The binder covered a mixed patch on the surface of a bacterial ester cyclase: aliphatic and charged side chains on helices, acidic residues and exposed backbone in the adjoining loops, and a short stretch of strand. The binder was a 124-residue nanobody. Every structure and binding outcome described here was computed, not measured.

Target sequence: MMSSSRNAEIVRDYHERVWVLDDLTAIDEHWSPSASVAVTGFDSSTLDAIRADAERYRGAFIDVDAQILDIIAEGDKVALHWRTSGRHVGPYGSVGATGRVITMEGMDIFRLADGLIVDCQSLWDGLSVYEQLGVLQYPE

Starting nanobody sequence: QVQLQESGGGLVQPGGSLRLSCAASGFLSDFPMLSWVRQAPEKGLEWVSTIRSSDGRTYYKDSVKGRFTVSRDNAKNTLYLQMNSLKPEDAAQYYCARKTNRLIRGRKYRFWLRGQGTQVTVSS

In silico complex, binder last:
């Protein structure tokens, strides 16, 4: 078992290389090939879905500012609180480019074994994103 | 469209120093991430360094860590790359750049939007 501080370093390196530096090879380096990921509103996915998610975000947004707000490690788990802003310039689901700056915020819980990410649960505020895109109105 | 213009290149001997500058027609602080990339003859573009506007955090390619420093002066609207302990393998055309997307026939790809570049030559 690697130390909790080493696990936090692995998750930080993964997140920054993918989301700050646009270096998707970090996925292959840090994730177990058989790892699973669950994202709010989606079924559990394979590693290919992680790549596809990153590519969909980059296709829709430019001028990305990806920040780690907090990172907490205990045992074999790492919790990551993140916030990412980008300008909406391509299709995002069914929503065509709006030109708006969108801020997404969420939390991930990673589980690591032998220095590799083997599991991730991701929760993020999708309702806020669609509100910022201007396609969601609340009932009065 | 923001125009980027690099300057400060030149000829130096191994171990020497240069400071590159990048000016923009718009505010550089409006771009969350700004980068330096370089291209040696007959090679592809290589990422060198990035600085985040919101908190000034910096990132470096391993081969330049400890030798290069990226910085920004918001008052002068200028991005800098201080290059120390230059080596022959650092010789290249240097560009200040930001990453953006282009959609061509339904296929997305990412590319470096950059200026004309400035040449750095390292020779004895």
């Amino acid at each position: 078992m690697m130390s909790s501080s080493r696990n936090a370093e692995i998750v930080r390196d993964y997140h920054e290389r993918v989301w700050v530096l646009d270096d998707l090879t970090a996925i292959d380096e840090h994730w177990s090939p058989s790892a699973s990921v669950a994202v709010t509103g989606f079924d559990s996915s394979t590693l290919d879905a992680i790549r596809a998610d990153a590519e969909r975000y980059r296709g829709a947004f430019i001028d990305v500012d990806a920040q780690i707000l907090d990172i907490i490690a205990e045992g074999d788990k790492v919790a990551l609180h993140w916030r990412t802003s980008g300008r909406h310039v391509g299709p995002y689901g069914s929503v065509g480019a709006t030109g708006r700056v969108i801020t997404m915020e969420g939390m991930d819980i990673f589980r690591l074994a032998d220095g590799l990410i083997v599991d991730c649960q991701s929760l993020w505020d999708g309702l806020s994103v669609y509100e910022q895109l201007g396609v969601l109105q609340y009932p009065e | 469209q923001v125009q980027l213009q690099e300057s400060g290149g030149g000829l130096v001997q191994p171990g020497g120093s240069l400071r590159l500058s990048c000016a923009a027609s718009g505010f550089l602080s409006d771009f969350p991430m700004l980068s330096w990339v370089r291209q040696a003859p007959e090679k592809g573009l290589e990422w060198v360094s990035t600085i985040r506007s919101s908190d000034g955090r910096t990132y470096y390619k391993d081969s330049v860590k400890g030798r290069f420093t990226v910085s920004r002066d918001n008052a002068k609207n200028t991005l800098y790359l201080q290059m120390n302990s230059l080596k022959p393998e650092d010789a290249a055309q240097y560009y200040c750049a930001r990453k953006t997307n282009r959609l061509i026939r339904g296929r997305k790809y990412r590319f470096w939007l950059r200026g004309q570049g400035t040449q750095v030559t390292v020779s004895s």

Residues are numbered sequentially along each chain, not by an antibody scheme. In the starting model, the binder's Met33, Trp47 and Tyr59 gathered around target Val20 and Leu21. CDR2 reached target Glu16 and the strand from Asp65 to Gln67, while CDR3 met target Asp22 and the segment from Arg58 to Asp63. Each design was made from the current lead, initially this nanobody, and compared with it.

## Design 1: T100I

Thr100, in the binder's CDR3, only grazed target Ile62. The predicted outcome of T100I was a loss of binding, and the variant could not be placed reliably on the target. Pairing two isoleucines might seem attractive, but the larger side chain may not have suited the loop at this point.

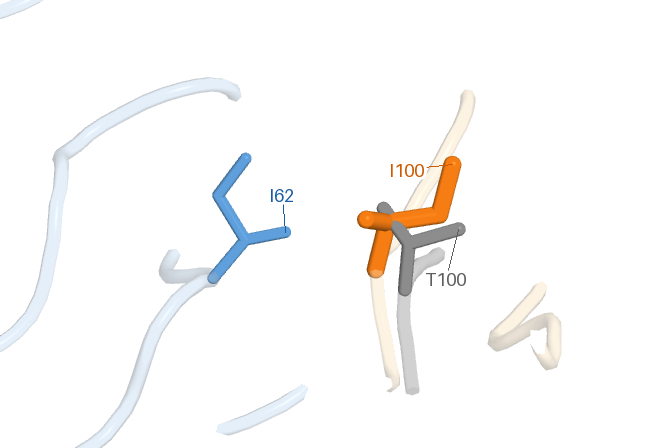
T100I is shown beside target Ile62, with the old side chain in gray, the new one in orange and the target in blue. Here and below, any dashes link polar atoms that lie close in one sampled model; the text goes by what most predictions agree on, which may be fewer bonds.

## Design 2: T50I

Thr50 of CDR2 made marginal contact with target Leu21. With T50I, modelled binding weakened, and no dependable pose emerged. The binder's Trp47 and Tyr59 already lay against that leucine, so there may have been little room for more bulk.

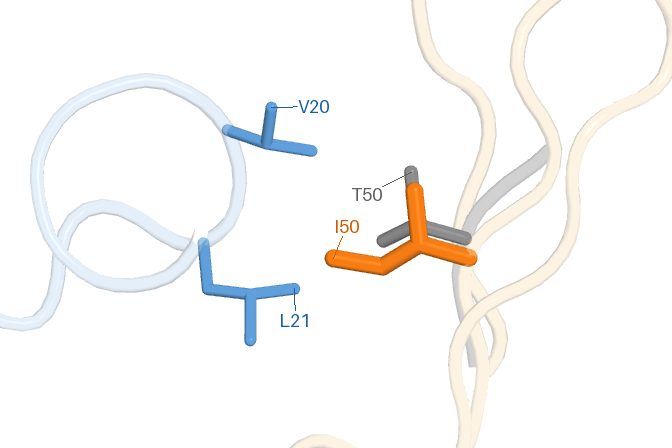
T50I is shown with target Val20 and Leu21.

## Design 3: R57E

R57E reversed the charge of CDR2 Arg57, which formed a salt bridge with target Glu16 but also lay near the positive target Arg12. The computed verdict was a loss, with the binder's placement left uncertain. The attraction to Glu16 probably counted for more than the repulsion from Arg12.

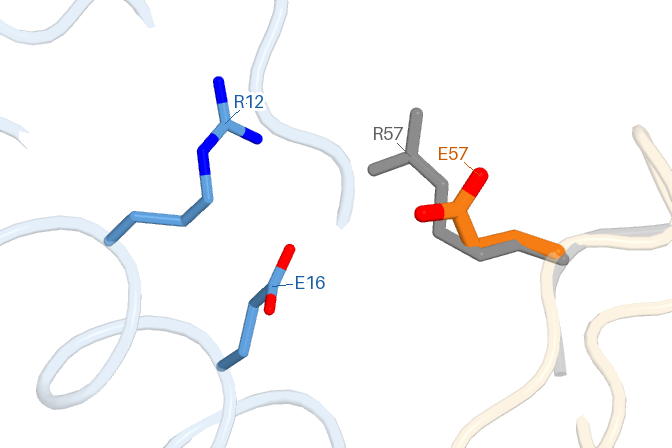
R57E is shown with target Arg12 and Glu16.

## Design 4: F31Y/P32E/N101G

In CDR1, Phe31 brushed target Asp63, and Pro32 rested on Asp63 and Asp65. In CDR3, Asn101 hydrogen-bonded to the backbone of target Arg58 and lay against Ile62. Built from the current lead, F31Y/P32E/N101G was predicted to be the weaker binder and had no well-defined pose. A glutamate beside two aspartates could be repelled, and glycine offers no side chain for packing, but the effects could not be separated.

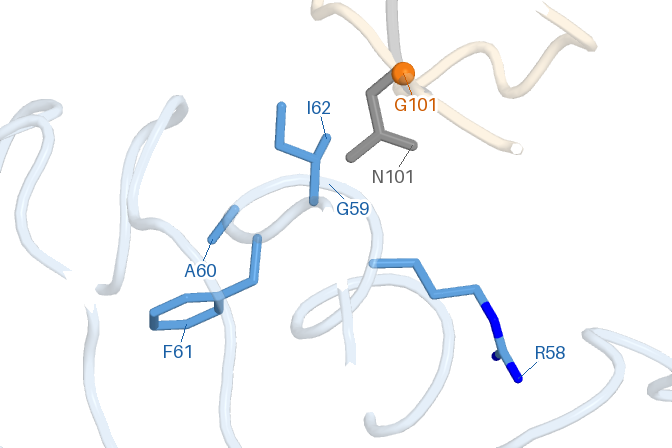
N101G is shown laid onto the earlier design's pose, with target Arg58 through Ile62.

## Design 5: Y59N

Tyr59 of CDR2 lay across target Glu16, Val20 and Leu21. The Y59N variant was expected to lose affinity, and its contacts could not be assigned with confidence. A short, polar amide presumably could not cover the aliphatic patch as the aromatic ring had.

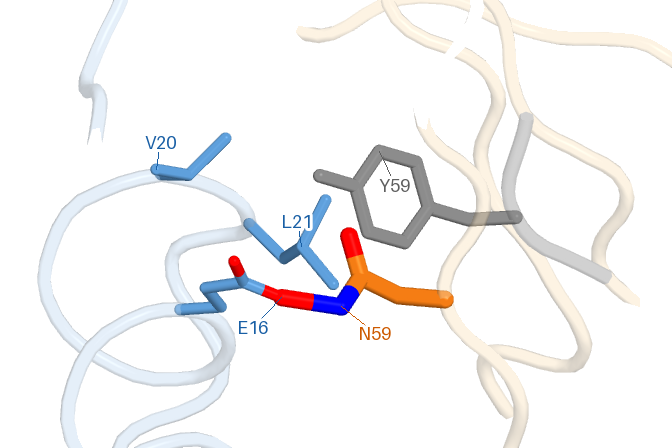
Y59N is shown with target Glu16, Val20 and Leu21.

## Design 6: N101Y/K108Y/R110Y

Three CDR3 residues became tyrosine. Asn101 had touched target Arg58 and Ile62, Lys108 had rested on target Gly59, and Arg110 had lain against target Arg58 while forming a salt bridge with Asp22. The combined replacement reduced predicted affinity and gave no trustworthy pose. Crowding by the rings or loss of the salt bridge could have been responsible.

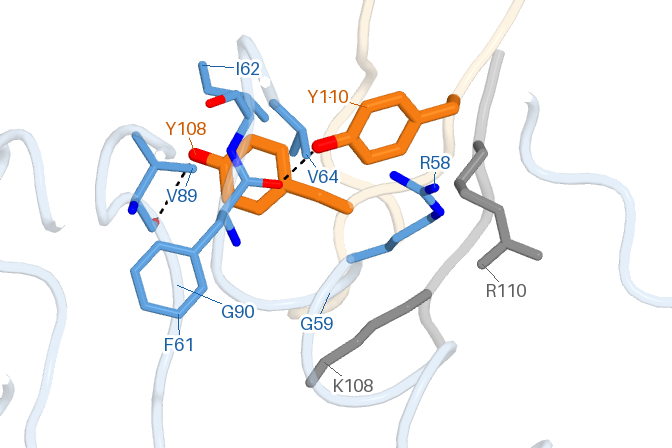
R110Y and K108Y are shown with target residues including Arg58, Gly59, Phe61 and Ile62.

## Design 7: Y59H

Y59H put a different aromatic ring where the binder's Tyr59 covered target Glu16, Val20 and Leu21. The computed result was a loss of binding, without a settled pose. Histidine, like asparagine, is smaller and more polar than tyrosine, which suggested that the patch needed a broad nonpolar face. The starting nanobody remained the current lead.

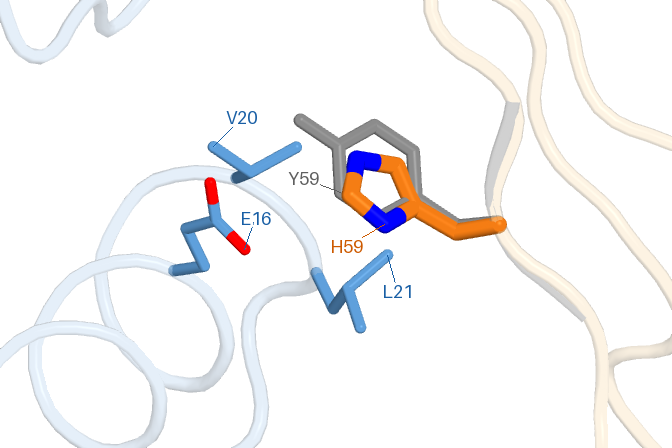
Y59H is shown laid onto the earlier design's pose, with target Glu16, Val20 and Leu21.

## Design 8: K108P

Lys108 of CDR3 leaned on target Gly59 and had no salt-bridge partner on the target. With K108P, predicted binding improved, and this design became the current lead. Pro108 kept the contact with Gly59. Its compact ring may have fitted well against a residue with no side chain, while also restricting the motion of the loop.

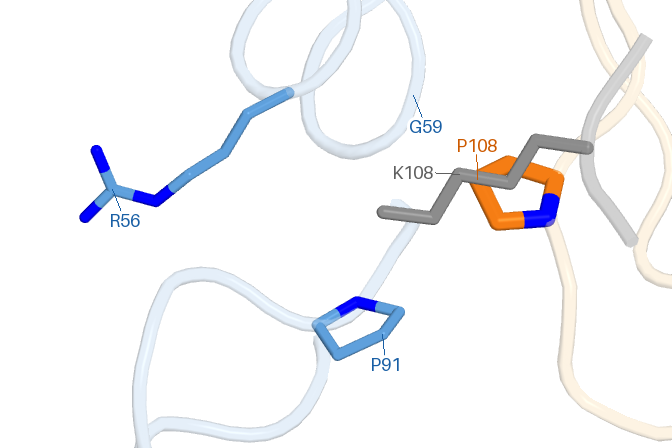
K108P is shown with target Arg56, Gly59 and Pro91.

## Design 9: F111V

Phe111 of CDR3 had no lasting contact with the target. For F111V, the computed verdict was a large gain, and the replacement was carried forward with K108P.

Val111 did not engage the target either, but other binder residues changed their contacts. Arg110 gained hydrogen bonds to the backbone of target Arg58 and Phe61, and Lys99 now packed against target Asp22, while Thr50 lost its packing with target Leu21. The smaller side chain probably acted indirectly, letting CDR3 present its neighbouring arginine more favorably.

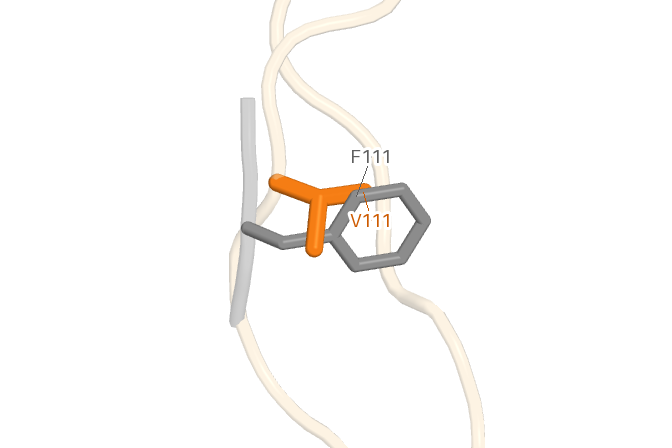
F111V is shown, with no target residue near enough to be drawn.

## Design 10: S54R/K99V/R110H

Ser54 of CDR2 hydrogen-bonded to target Asp65 and Gln67. In CDR3, Lys99 and Arg110 both formed salt bridges with target Asp22 and bonded to the target backbone, the lysine at Leu21 and the arginine at Arg58 and Phe61. The S54R/K99V/R110H variant was modelled as a far weaker binder than the current lead and could not be positioned with confidence. Removing both charged partners of Asp22 was a plausible cause, although the bulky Arg54 may have contributed.

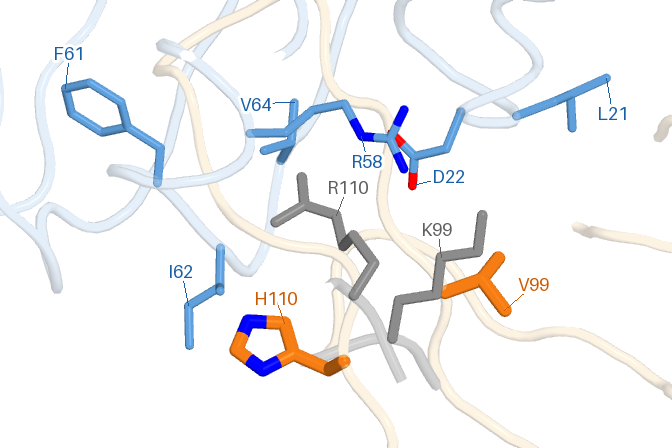
R110H and K99V are shown laid onto the earlier design's pose, with target residues including Leu21, Asp22, Arg58 and Phe61.

## Design 11: P32M

Pro32 of CDR1 sat against target Asp63, Val64 and Asp65, where a loop runs into the strand. The P32M variant was predicted to lose affinity. Met32 retained only the contact with Asp65, so a long, flexible side chain apparently followed this surface less closely than the proline ring did.

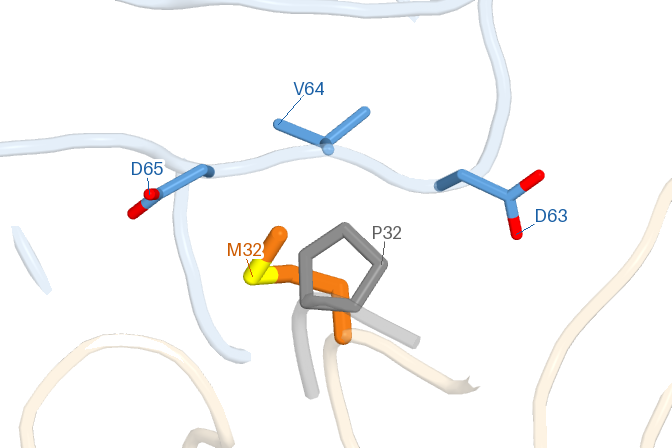
P32M is shown with target Asp63, Val64 and Asp65.

## Design 12: R110V

The binder's Arg110 paired with target Asp22 and bonded to the backbone of Arg58 and Phe61. The R110V replacement greatly reduced predicted affinity. Val110 still touched Asp22, but the salt bridge and hydrogen bonds were gone, and the binder's Asn101 no longer packed against target Ile62. As a single replacement, it pointed to the importance of arginine's reach and polar tip.

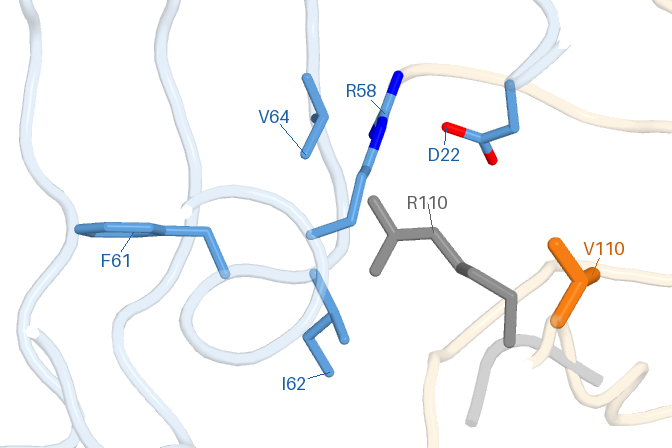
R110V is shown with target Asp22, Arg58, Phe61, Ile62 and Val64.

## Design 13: N101F/P108G/R110K

Within CDR3, Asn101 met target Ile62 and the backbone of Arg58, Pro108 covered target Gly59, and Arg110 linked target Asp22, Arg58 and Phe61. The predicted outcome of N101F/P108G/R110K was a large loss of binding.

Lys110 kept the salt bridge but not the backbone hydrogen bonds. Phe101 touched target Gly59, Ile62 and Val89 but lacked the hydrogen bond to Arg58, and Gly108 scarcely reached Gly59. Elsewhere, the binder's Pro32 and Lys99 lost packing with target Asp65 and Asp22, respectively, while Thr50 regained Leu21. Charge and new packing seemed insufficient to replace backbone recognition and loop rigidity, though no single replacement could be blamed.

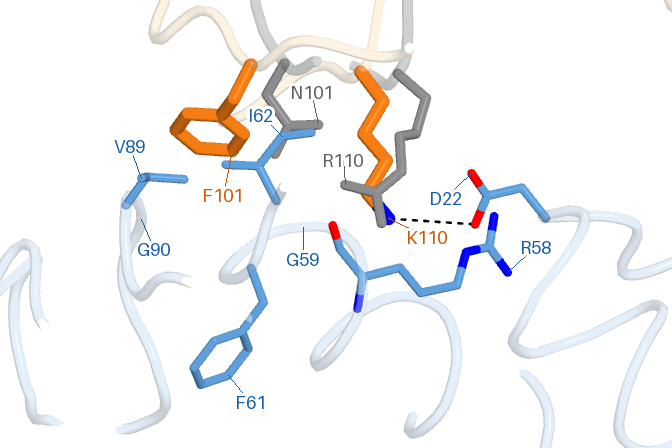
R110K and N101F are shown with target residues including Asp22, Arg58, Gly59, Ile62 and Val89.

## Design 14: M33L/S53I/Y109E

Met33 of CDR1 lay against target Val20, whereas Ser53 of CDR2 and Tyr109 of CDR3 had no persistent target contact. With M33L/S53I/Y109E, modelled binding improved, and all three replacements entered the current lead.

Leu33 stayed on Val20, and neither Ile53 nor Glu109 took up a steady contact. The binder's Arg52 lost a salt bridge with target Asp65, and Ser54 lost its hydrogen bonds to Asp65 and Gln67. Leucine may have fitted the valine better, but the contacts did not explain the gain.

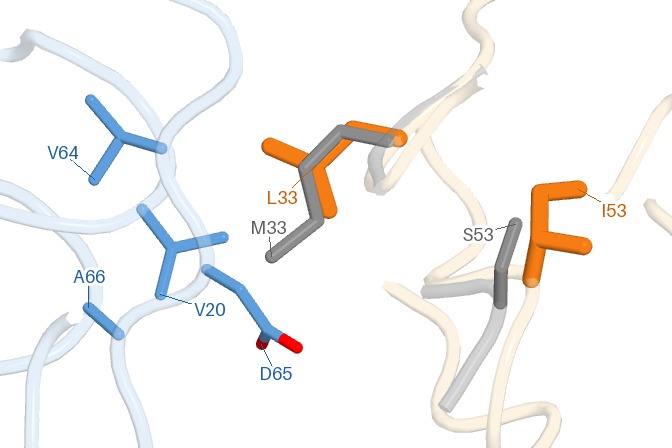
M33L and S53I are shown with target Val20, Val64, Asp65 and Ala66.

## Design 15: R110D

While engaging target Asp22 and the backbone of Arg58 and Phe61, the binder's Arg110 also lay near the positive charge of Arg58. For the charge reversal R110D, the computed verdict was a large loss.

Asp110 made none of the former bonds and placed a negative charge beside Asp22. The binder's Tyr59, Lys99 and Asn101 also lost hydrogen bonds, although its Arg52 and Arg98 gained salt bridges with target Asp65 and Asp63. Repulsion and the missing arginine bonds probably unsettled the wider interface.

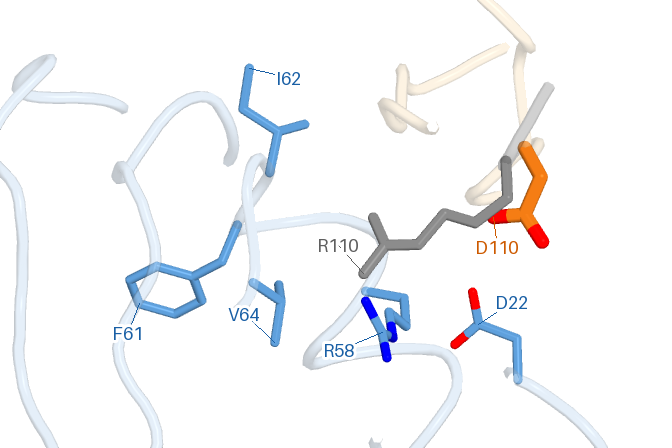
R110D is shown with target Asp22, Arg58, Phe61, Ile62 and Val64.

## Design 16: D30R

Asp30 of CDR1 had no stable partner on the target. The D30R variant was predicted to be neither clearly stronger nor weaker than the current lead, and it was not carried forward. Arg30 found no partner either, suggesting that charge mattered little at this position.

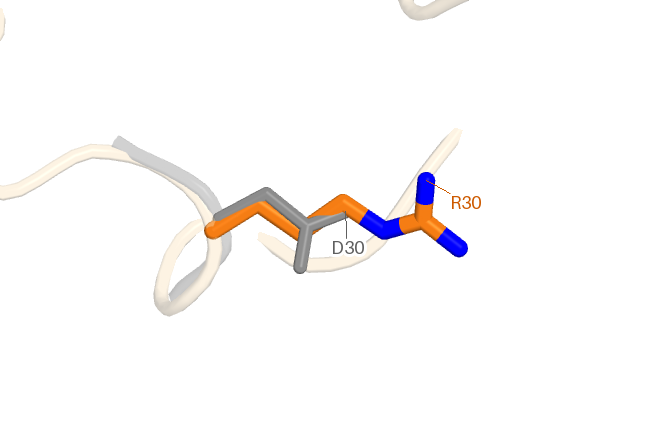
D30R is shown, with no target residue near enough to be drawn.

## Design 17: P108T

Pro108 of CDR3 rested on target Gly59. The P108T variant was expected to lose affinity. Thr108 only skimmed Gly59, and the binder's Lys99 lost its hydrogen bond to the backbone of target Leu21. This was consistent with proline both supplying a close contact and holding the loop in shape.

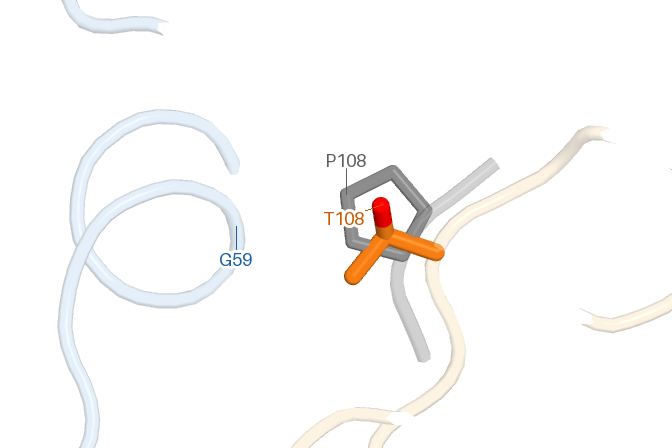
P108T is shown with target Gly59.

## The resulting nanobody

The best of the series was design 14, which carried M33L/S53I/K108P/Y109E/F111V. It had a confidently modelled interface and was predicted to bind far better than the starting nanobody.

Final sequence: QVQLQESGGGLVQPGGSLRLSCAASGFLSDFPLLSWVRQAPEKGLEWVSTIRISDGRTYYKDSVKGRFTVSRDNAKNTLYLQMNSLKPEDAAQYYCARKTNRLIRGRPERVWLRGQGTQVTVSS

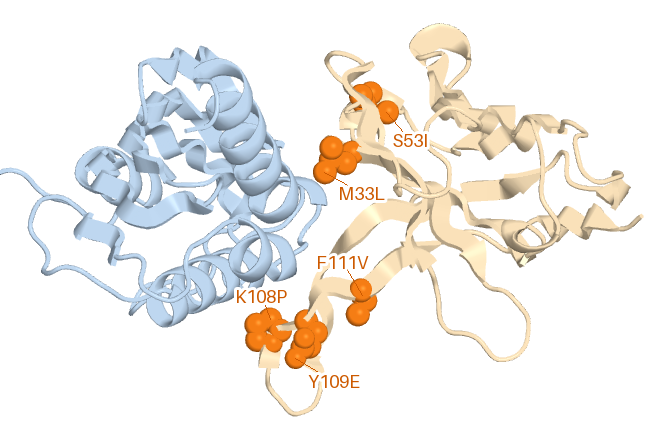
The whole final complex is shown with the target in pale blue, the binder in pale orange and the side chains that differ from the start as orange spheres.

## What the target wants from a binder

The predictions favored a CDR3 that recognized both target Asp22 and the exposed target backbone. Arginine at binder position 110 did both, supported by a positive Lys99 and a hydrogen-bonding Asn101. Proline was the preferred residue at binder position 108, against target Gly59. Valine was much preferred to phenylalanine at 111, apparently through its effect on the loop.

Around target Val20 and Leu21, the favored binder presented a broad Tyr59 ring, nonpolar Leu33 and Trp47, and a small Thr50. It also kept a positive Arg57 beside target Glu16 and a compact Pro32 against target Asp63 to Asp65. The polar bonds to target Asp65 and Gln67 appeared dispensable.

The predictions disfavored acidic residues at binder positions 57 and 110, every design that gave up Arg110, smaller polar residues at 59, isoleucine at 50 or 100, and the replacements tried for the prolines at 32 and 108.